Let's start with the two molecules. The target is a RidA family protein from Actinomycetes, and the sequence here may be one domain of it. Proteins in this family are best known for clearing reactive enamine and imine intermediates.

Target sequence: MNRFQQPEGLPPANGYSHVVSFSGTLVAVSGQIPMDANGQVVGADDPAEQIRQVFRNLGVALSAAGSDFTRIVKLTIYLTDMDDLSVFRKVRDEYLDPAAPPASSLIQVKGLVNPLFRVEIDALAVI

The binder is a nanobody, a single antibody domain.

Starting binder sequence: DVQLQASGGGSVQAGGSLRLSCVASQNTSSFDLVGWYRQVPGSQRERVALIFLDYINYAGSVEGRFTISRDNAKNSIYLQMNNLKPEDSAVYYCRATGRGLYWGQGTQVTVSS

Structure prediction before any mutation:
């Protein structure tokens, strides 16, 4: 896996790599939501706890496929409120290495399947 | 602020064994992810073994030869390395995640043929 954080000719990257090239077995992780294994919403009024639960769910999914957080090639992040951007970045850095970030798309959406959800994240990874 | 101290590296003949230890400065029971990575000069760090929650994952090249474990009473993470090969020569790093991402200092493993 090769990470091209700031190729010449692209705008400044902020917390992501512009390009990640990879080979091997591809792992696609469905969008994770702030629910625990019992189906309970975690952090209904706490965006940081919602984001932590989503990252824990990503970790479970990756681990089940024999992958891990260092093998993520791309994240797609859906936020319902852009005021959560700074807390998203803080929690992301608890799980991902800031020196080796994945590719990323971060998008504000009008809503998610449950109005209590502030965040959903899917991932593309390799083994 | 968590500090991780890795130790137990050294030189060994092919077929030998080593046990790496990683001691955390605070209780490891709060960590969601603990594990060992290794790096050869000029390459990226590669996963060796992980414990994430109840999941244990090994790199294919070490499966059946290496065993990861944790002892939360001693704030420690271990890597038992058996049947070592020259290809296992690298700097080994321990890692933990739990309200932050923490890396230990590397410990060198050298396996001679």
């Amino acid at each position: 896996m090769n990470r091209f954080q700031q190729p010449e000719g692209l705008p400044p990257a902020n917390g992501y790599s512009h390009v990640v090239s990879f080979s091997g077995t591809l792992v696609a992780v469905s969008g994770q939501i702030p629910m625990d294994a019992n189906g309970q919403v975690v952090g209904a009024d706490d965006p940081a706890e919602q984001i932590r639960q989503v990252f824990r769910n990503l970790g479970v999914a990756l681990s089940a496929a024999g992958s891990d957080f260092t093998r993520i090639v791309k994240l797609t992040i859906y936020l319902t409120d852009m005021d959560d951007l700074s807390v998203f970045r803080k929690v992301r850095d608890e799980y991902l290495d800031p020196a080796a970030p994945p590719a990323s798309s971060l998008i504000q959406v009008k809503g998610l399947v449950n109005p209590l959800f502030r965040v959903e994240i899917d991932a593309l990874a390799v083994i | 602020d968590v500090q991780l101290q890795a130790s137990g590296g050294g030189s060994v003949q092919a077929g030998g064994s080593l046990r790496l230890s990683c001691v955390a400065s605070q209780n490891t029971s709060s960590f969601d992810l603990v594990g060992w990575y290794r790096q050869v000069p000029g390459s990226q760090r590669e996963r060796v073994a992980l414990i994430f929650l109840d999941y244990i994952n090994y790199a294919g090249s070490v499966e059946g030869r290496f065993t990861i474990s944790r002892d939360n009473a001693k704030n420690s993470i271990y890597l038992q390395m058996n049947n070592l090969k020259p290809e296992d020569s690298a700097v080994y790093y321990c890692r933990a995640t739990g309200r932050g991402l923490y890396w230990g200092q590397g410990t060198q493993v050298t396996v001679s043929s």

Residues are numbered sequentially along each chain as shown, so the binder's numbers don't follow an antibody scheme. Both the structures and the verdicts are computed: when I say binding goes up or down, that is a forecast read from a modelled interface, and nothing has been measured.

In the starting model, the nanobody sits over a helical stretch of the target, from Glu49 to Ser63, and the nearby segments around Asp68 and Tyr95. Binder Asp32, in the first loop (CDR1), forms a salt bridge with target Arg56 and a hydrogen bond to target Tyr95. In CDR2, binder Phe52 packs against target Arg56, Gly59, Val60 and Phe69, while binder Tyr55 covers target Val60 and Ser63. In CDR3, binder Arg99 pairs with target Glu49, and binder Leu101 lies on target Asp97. Binder Arg47, from the framework, reaches target Asp68. Every change from here is made on the best design so far.

The first candidate is T97S, in CDR3. Thr97 packs on the target's Tyr95. With serine there, computed binding goes up, and this becomes the best design so far. Ser97 now sits against target Glu94 and hydrogen-bonds to its backbone. The whole pose shifts too: binder Leu33 gains target Tyr95 and binder Asn57 gains a hydrogen bond to target Asp68, while binder Arg47 gives up its salt bridge with that same aspartate. Serine is smaller than threonine but keeps the hydroxyl, which may help it settle beside Glu94, though the shift makes any single cause uncertain.

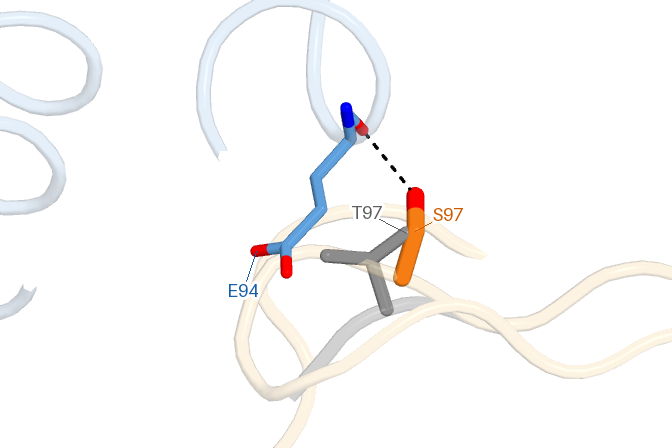
T97S, with the old binder laid onto the new pose: the old side chain in gray, the new one in orange and the target's Glu94 in blue. Each close-up shows one of several predicted models, with close polar atoms joined by dashes; a bond that most other predictions lack is treated as absent in the text.

Next, the same position again: S97N. Ser97 is the residue we just met, hydrogen-bonded to the backbone of target Glu94 and packed on it. The candidate ranks far lower, so serine stays. Yet Asn97 makes those same two contacts, and binder Arg99 even regains its salt bridge with target Glu49. What disappears is the hydrogen bond from binder Asn57 to target Asp68, and one from the backbone of binder Gly100 to target Glu94. Those losses may contribute, but the contacts don't really account for so large a drop.

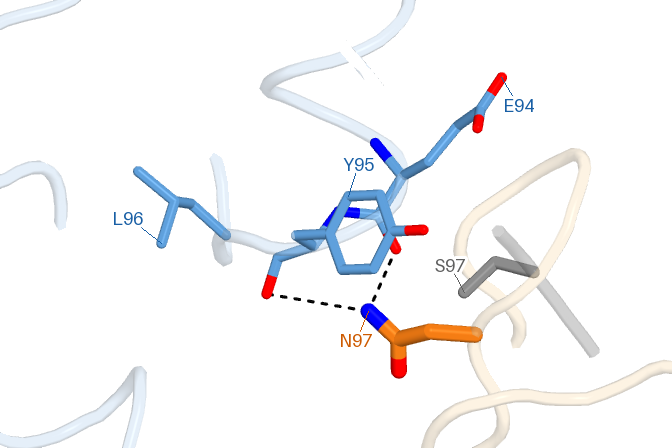
S97N, with target residues Glu94, Tyr95 and Leu96.

Now a pair, Y55A/R99Q. In the current pose, Tyr55 in CDR2 packs on target Ser63, and Arg99 in CDR3 only grazes target Arg52 and Glu94. The modelled interface holds level, and the pair is not carried forward. Ala55 keeps only a faint touch on Ser63, and Gln99 grazes the same two residues as the arginine did. A likely reading is that neither original side chain contributes much in this particular pose.

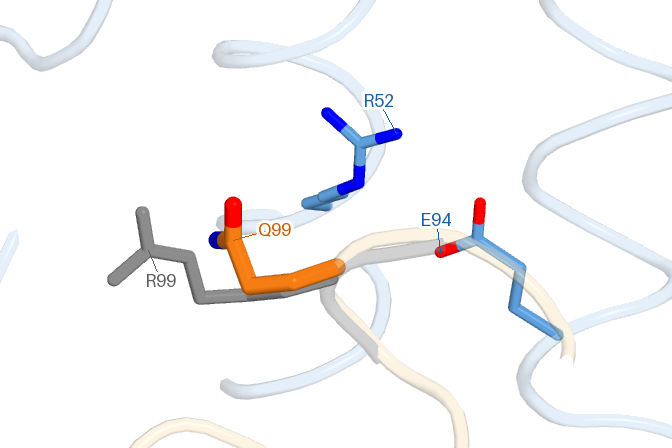
R99Q, from the Y55A/R99Q candidate, with target residues Arg52 and Glu94.

The next candidate stays in CDR2 with F52L/Y55R. Phe52 packs on target Arg56, Gly59, Val60 and Phe69; Tyr55 packs on Ser63. Computed binding goes up, and both changes are kept. Leu52 covers less, just Gly59 and Val60, and Arg55 now lies along Val60. The pose moves again: binder Leu33 swaps target Tyr95 for Phe69, and framework Tyr37 picks up packing and a hydrogen bond at target Asp68. The smaller leucine may let the nanobody settle differently, but the two changes came together, so neither can claim the gain.

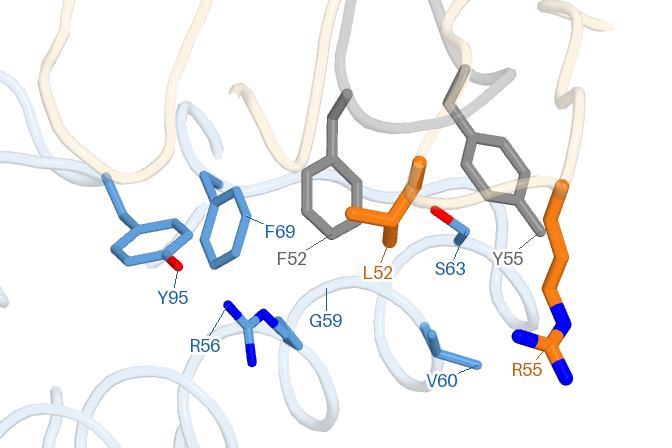
F52L/Y55R, with target residues Arg56, Gly59, Val60, Ser63, Phe69 and Tyr95.

Then three at once: L53K/G98N/L101N. Leu53, in CDR2, packs on target Arg56. Gly98, in CDR3, shares a backbone-to-backbone hydrogen bond with target Glu94. Leu101 packs on target Glu94, Leu96 and Asp97. The modelled interface deteriorates badly, and all three are dropped. The model no longer places the changed residues reliably, so there are no new contacts to trust. One plausible contributor is charge, since Lys53 would bring a positive group to a spot beside the target's positive Arg56.

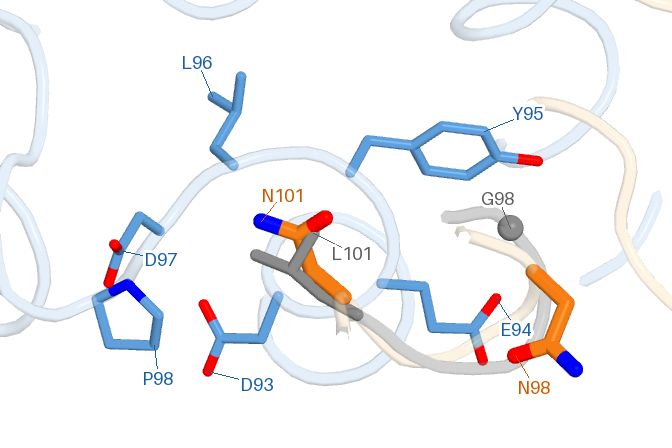
G98N and L101N, from the L53K/G98N/L101N candidate, laid onto the earlier design's pose, with target residues Asp93, Glu94, Tyr95, Leu96, Asp97 and Pro98.

From there we go to CDR1, with D32G/R55N. Asp32 holds the salt bridge with target Arg56, packs on Arg56 and Tyr95, and hydrogen-bonds to Tyr95. Arg55 packs on target Val60. Computed binding goes down sharply, so aspartate and arginine remain. The placement of both new residues is too uncertain to read. Glycine has no side chain with which to answer Arg56's charge, which probably matters, although the change at 55 could share the blame.

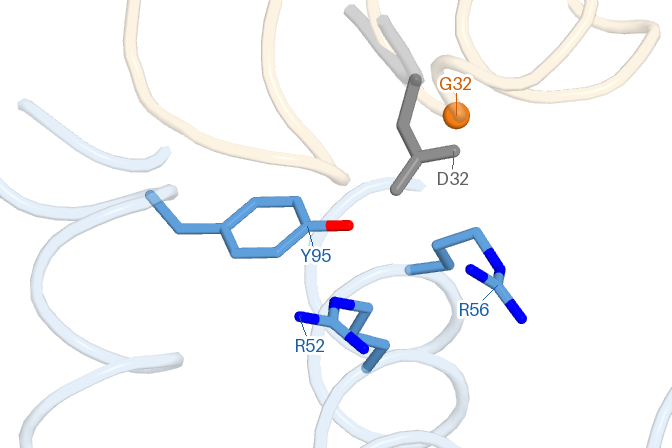
D32G, from the D32G/R55N candidate, with target residues Arg52, Arg56 and Tyr95.

Here is a single change, N57S, back in CDR2. Asn57 uses its side chain to hydrogen-bond to the backbone of target Ser63. The candidate ranks about even with the best design so far, and asparagine stays for now. Ser57 makes only slight contact with Ser63, and binder Leu101 loses its packing on target Leu96. Serine's shorter side chain may explain the lost hydrogen bond, which evidently costs little in the prediction.

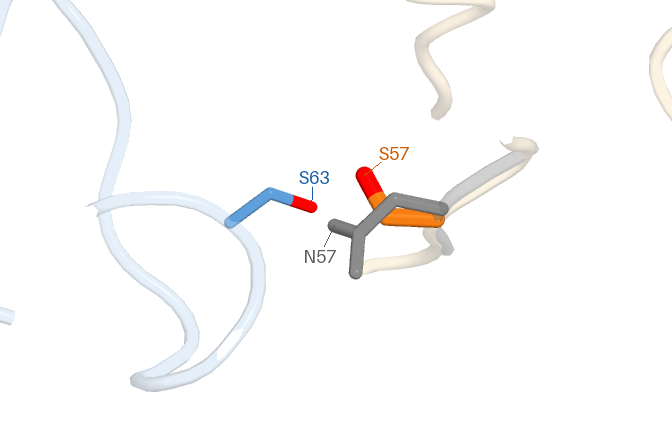
N57S, with the target's Ser63.

That serine returns in company: N57S/S97I/G98F. At this point Asn57 still bonds to the backbone of Ser63, Ser97 only brushes target Glu94 and Tyr95, and Gly98 shares its backbone hydrogen bond with Glu94. The modelled interface improves, and all three changes go forward. Ser57 now hydrogen-bonds to Ser63, and Ile97 packs on target Phe69 and Tyr95. Phe98 finds no lasting partner on the target, and some CDR3 hydrogen bonds are lost. The greasy isoleucine against two aromatic rings is the most natural explanation, but it's an inference, because the changes weren't separated. N57S alone left the prediction level.

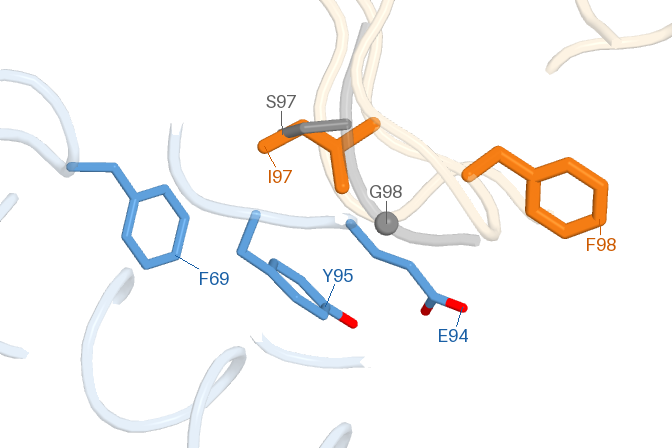
S97I and G98F, from the N57S/S97I/G98F candidate, with target residues Phe69, Glu94 and Tyr95.

Now D32Q/S57E. Asp32 is still bridging to target Arg56 and bonding to Tyr95, and Ser57 is hydrogen-bonded to Ser63. This candidate ranks far lower and is set aside. Neither new side chain has a dependable position in the model. Glutamine is polar but carries no charge, so it can't replace the salt bridge to Arg56. Glu57 changed at the same time, so the fault can't be pinned on one position.

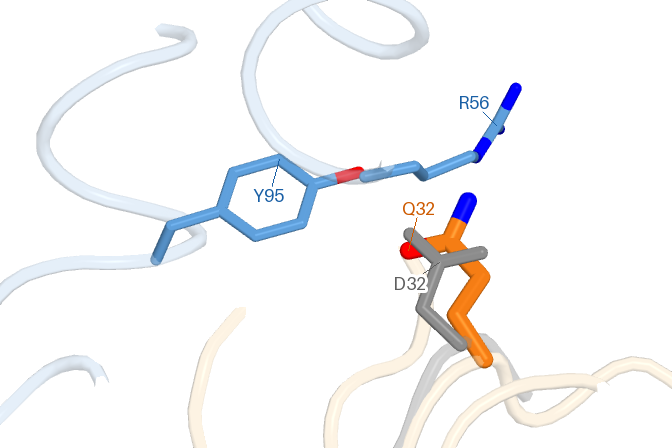
D32Q, from the D32Q/S57E candidate, laid onto the earlier design's pose, with target residues Arg56 and Tyr95.

Next to it in CDR1 is Leu33, changed alone: L33F. The leucine packs on target Phe69. Computed binding goes down by a wide margin, and leucine is retained. Phe33 keeps only a faint touch on Phe69. You might expect ring to meet ring here, but phenylalanine is bulkier than leucine, and the likely problem is that the extra size doesn't fit.

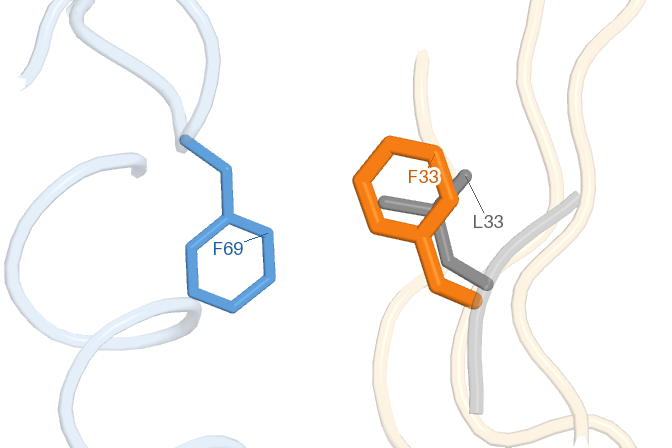
L33F, with the target's Phe69.

Leu33 is changed again in L33V/R95Y/R99A. The leucine packs on Phe69, and Arg95 lightly touches target Thr70 and Tyr95. Arg99 now has a salt bridge with target Glu49 and packs on Arg52, despite the like charges. The candidate ranks lower, a plain drop rather than a collapse, and nothing is kept. Val33 and Tyr95 of the binder make only faint contacts, Ala99 just grazes target Glu94, and binder Ser57 loses its bond to Ser63. Alanine's lack of charge, which ends the pairing with Glu49, is one likely cost among several.

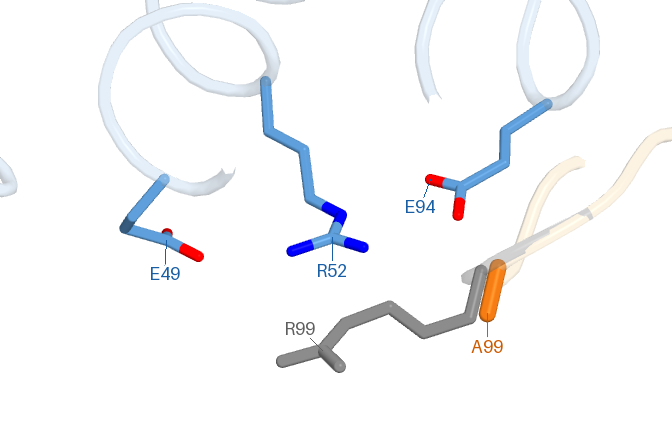
R99A, from the L33V/R95Y/R99A candidate, with target residues Glu49, Arg52 and Glu94.

A single change in CDR3 follows, G100M. Gly100 touches target Glu94 only lightly. The modelled interface deteriorates severely, so glycine stays. Met100 touches Glu94 just as lightly, which means the listed contacts don't explain the result. The suspicion falls on size: methionine puts a long side chain where there was none.

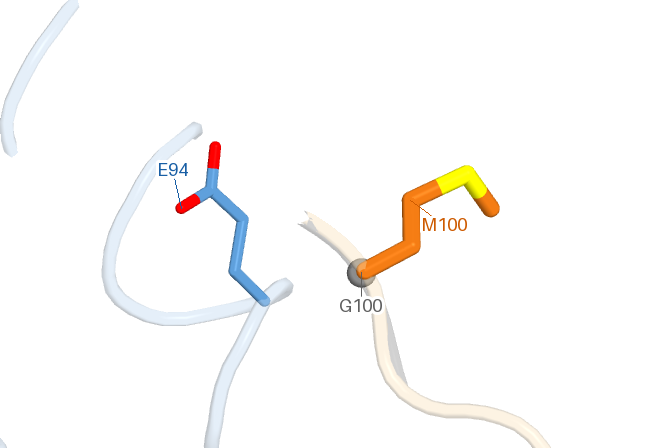
G100M, with the target's Glu94.

Then comes L53K/I97T/R99F. Leu53 packs on target Arg56, Ile97 on Phe69 and Tyr95, and Arg99 bridges to Glu49 while lying against Arg52. Computed binding goes down steeply, and the best design so far is unchanged. No reliable contacts emerge for the three replacements. Phenylalanine can't supply the charge that pairs with Glu49, which may be part of it, but three changes at once leave the cause open.

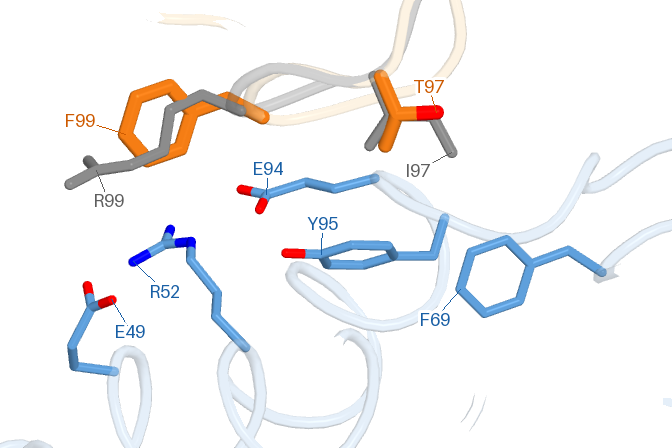
I97T and R99F, from the L53K/I97T/R99F candidate, laid onto the earlier design's pose, with target residues Glu49, Arg52, Phe69, Glu94 and Tyr95.

D32Y/R55F puts an aromatic ring at each of two positions. Asp32 holds its salt bridge to target Arg56 and its bond to Tyr95; Arg55 packs on Val60. The candidate ranks far below the best design so far and goes no further. The model gives neither ring a trustworthy place. Tyrosine can still hydrogen-bond, but it lacks aspartate's negative charge, a probable weakness opposite Arg56.

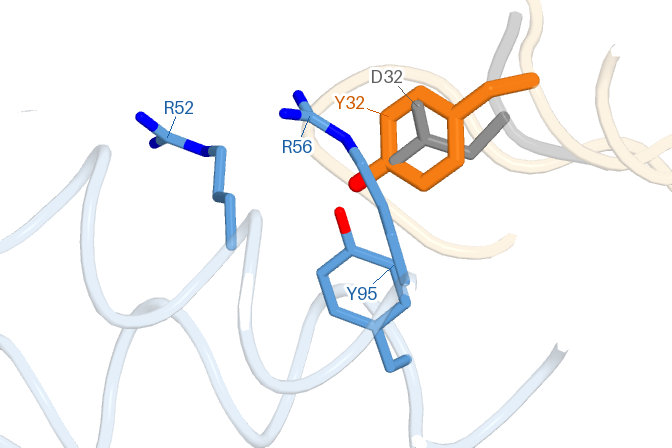
D32Y, from the D32Y/R55F candidate, laid onto the earlier design's pose, with target residues Arg52, Arg56 and Tyr95.

Back to CDR3 for R99Y/L101D. Arg99 has its salt bridge with target Glu49. Leu101 packs on target Tyr95 and Leu96 and shares a backbone-to-backbone hydrogen bond with Glu94. The modelled interface deteriorates heavily, and both original residues remain. Where the new side chains would sit is unclear. Asp101 would bring a negative charge close to the target's negative Glu94, a likely source of repulsion, though losing Arg99 could matter as well.

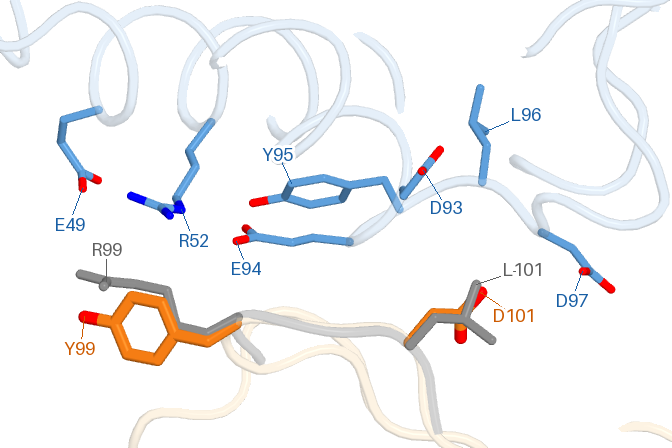
R99Y/L101D, laid onto the earlier design's pose, with target residues Glu49, Arg52, Asp93, Glu94, Tyr95, Leu96 and Asp97.

D32I/L101S touches two residues we now know well: Asp32, paired with Arg56 and bonded to Tyr95, and Leu101, packed on Tyr95 and Leu96. Computed binding goes down, again by a lot, and the changes are left behind. No settled contacts appear for either one. Isoleucine offers Arg56 no charge, and that probably hurts, with the smaller, polar Ser101 as a possible second cause.

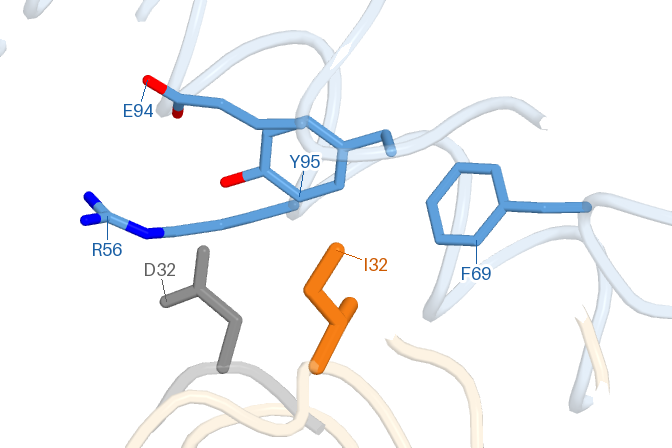
D32I, from the D32I/L101S candidate, with target residues Arg56, Phe69, Glu94 and Tyr95.

One more triple, L52G/L53I/I97P. Leu52 packs on target Gly59 and Val60, Leu53 on Arg56, and Ile97 on Phe69 and Tyr95. The candidate ranks far lower, and none of it is adopted. The new residues have no dependable placement. Glycine removes the whole side chain that covered Gly59 and Val60, a plausible loss, but the three effects can't be separated.

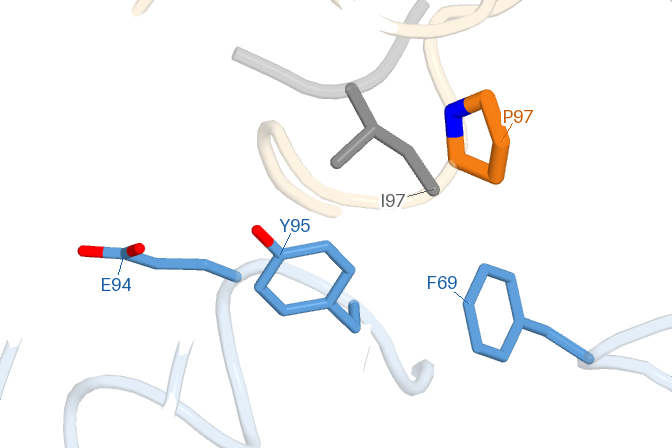
I97P, from the L52G/L53I/I97P candidate, laid onto the earlier design's pose, with target residues Phe69, Glu94 and Tyr95.

So the overall best is the design that took in N57S/S97I/G98F, on top of T97S and F52L/Y55R. It ranks far higher than the starting nanobody in the predictions.

Final binder sequence: DVQLQASGGGSVQAGGSLRLSCVASQNTSSFDLVGWYRQVPGSQRERVALILLDRISYAGSVEGRFTISRDNAKNSIYLQMNNLKPEDSAVYYCRAIFRGLYWGQGTQVTVSS

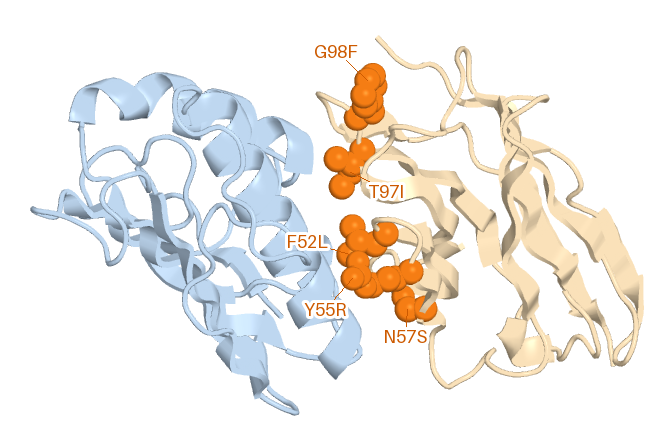
The whole final complex, with the target in pale blue, the binder in pale orange, and the side chains that differ from the start as orange spheres.

What does this target want from a binder, as far as the predictions favor anything? At binder position 32, a negative charge facing target Arg56. Glycine, glutamine, tyrosine and isoleucine all came with far lower rankings, always alongside another change, so the case for aspartate is consistent but not isolated.

At 33, leucine against target Phe69. Phenylalanine alone did badly, and valine, in company, did worse than leucine too. At 52 and 53, the favored design has leucines over Gly59, Val60 and Arg56; lysine or isoleucine at 53 appeared only in losing combinations. Position 55 tolerates an arginine along Val60, while 57 needs only a small polar residue near Ser63, with serine and asparagine about equal when compared directly.

In CDR3, position 97 seems to like isoleucine on Phe69 and Tyr95, though its gain was shared. Asparagine there, tested alone against serine, is one to avoid. At 99, arginine suits Glu49 in the final pose, even with Arg52 close by; in an earlier pose, where that bridge was absent, glutamine cost nothing noticeable. Keep glycine at 100, and keep a greasy leucine at 101 over Tyr95 and Leu96, since its polar replacements all sat in poor candidates. Phe98 is in the best design, but no steady contact shows why.

In the framework, Arg47 and Tyr37 both meet target Asp68, and neither was varied, so their importance is read from the model alone. The broad lesson the predictions favor is to match the charges at Arg56, Glu49 and Asp68, fill the greasy patches with side chains of modest size, and be wary of added bulk in the tight spots.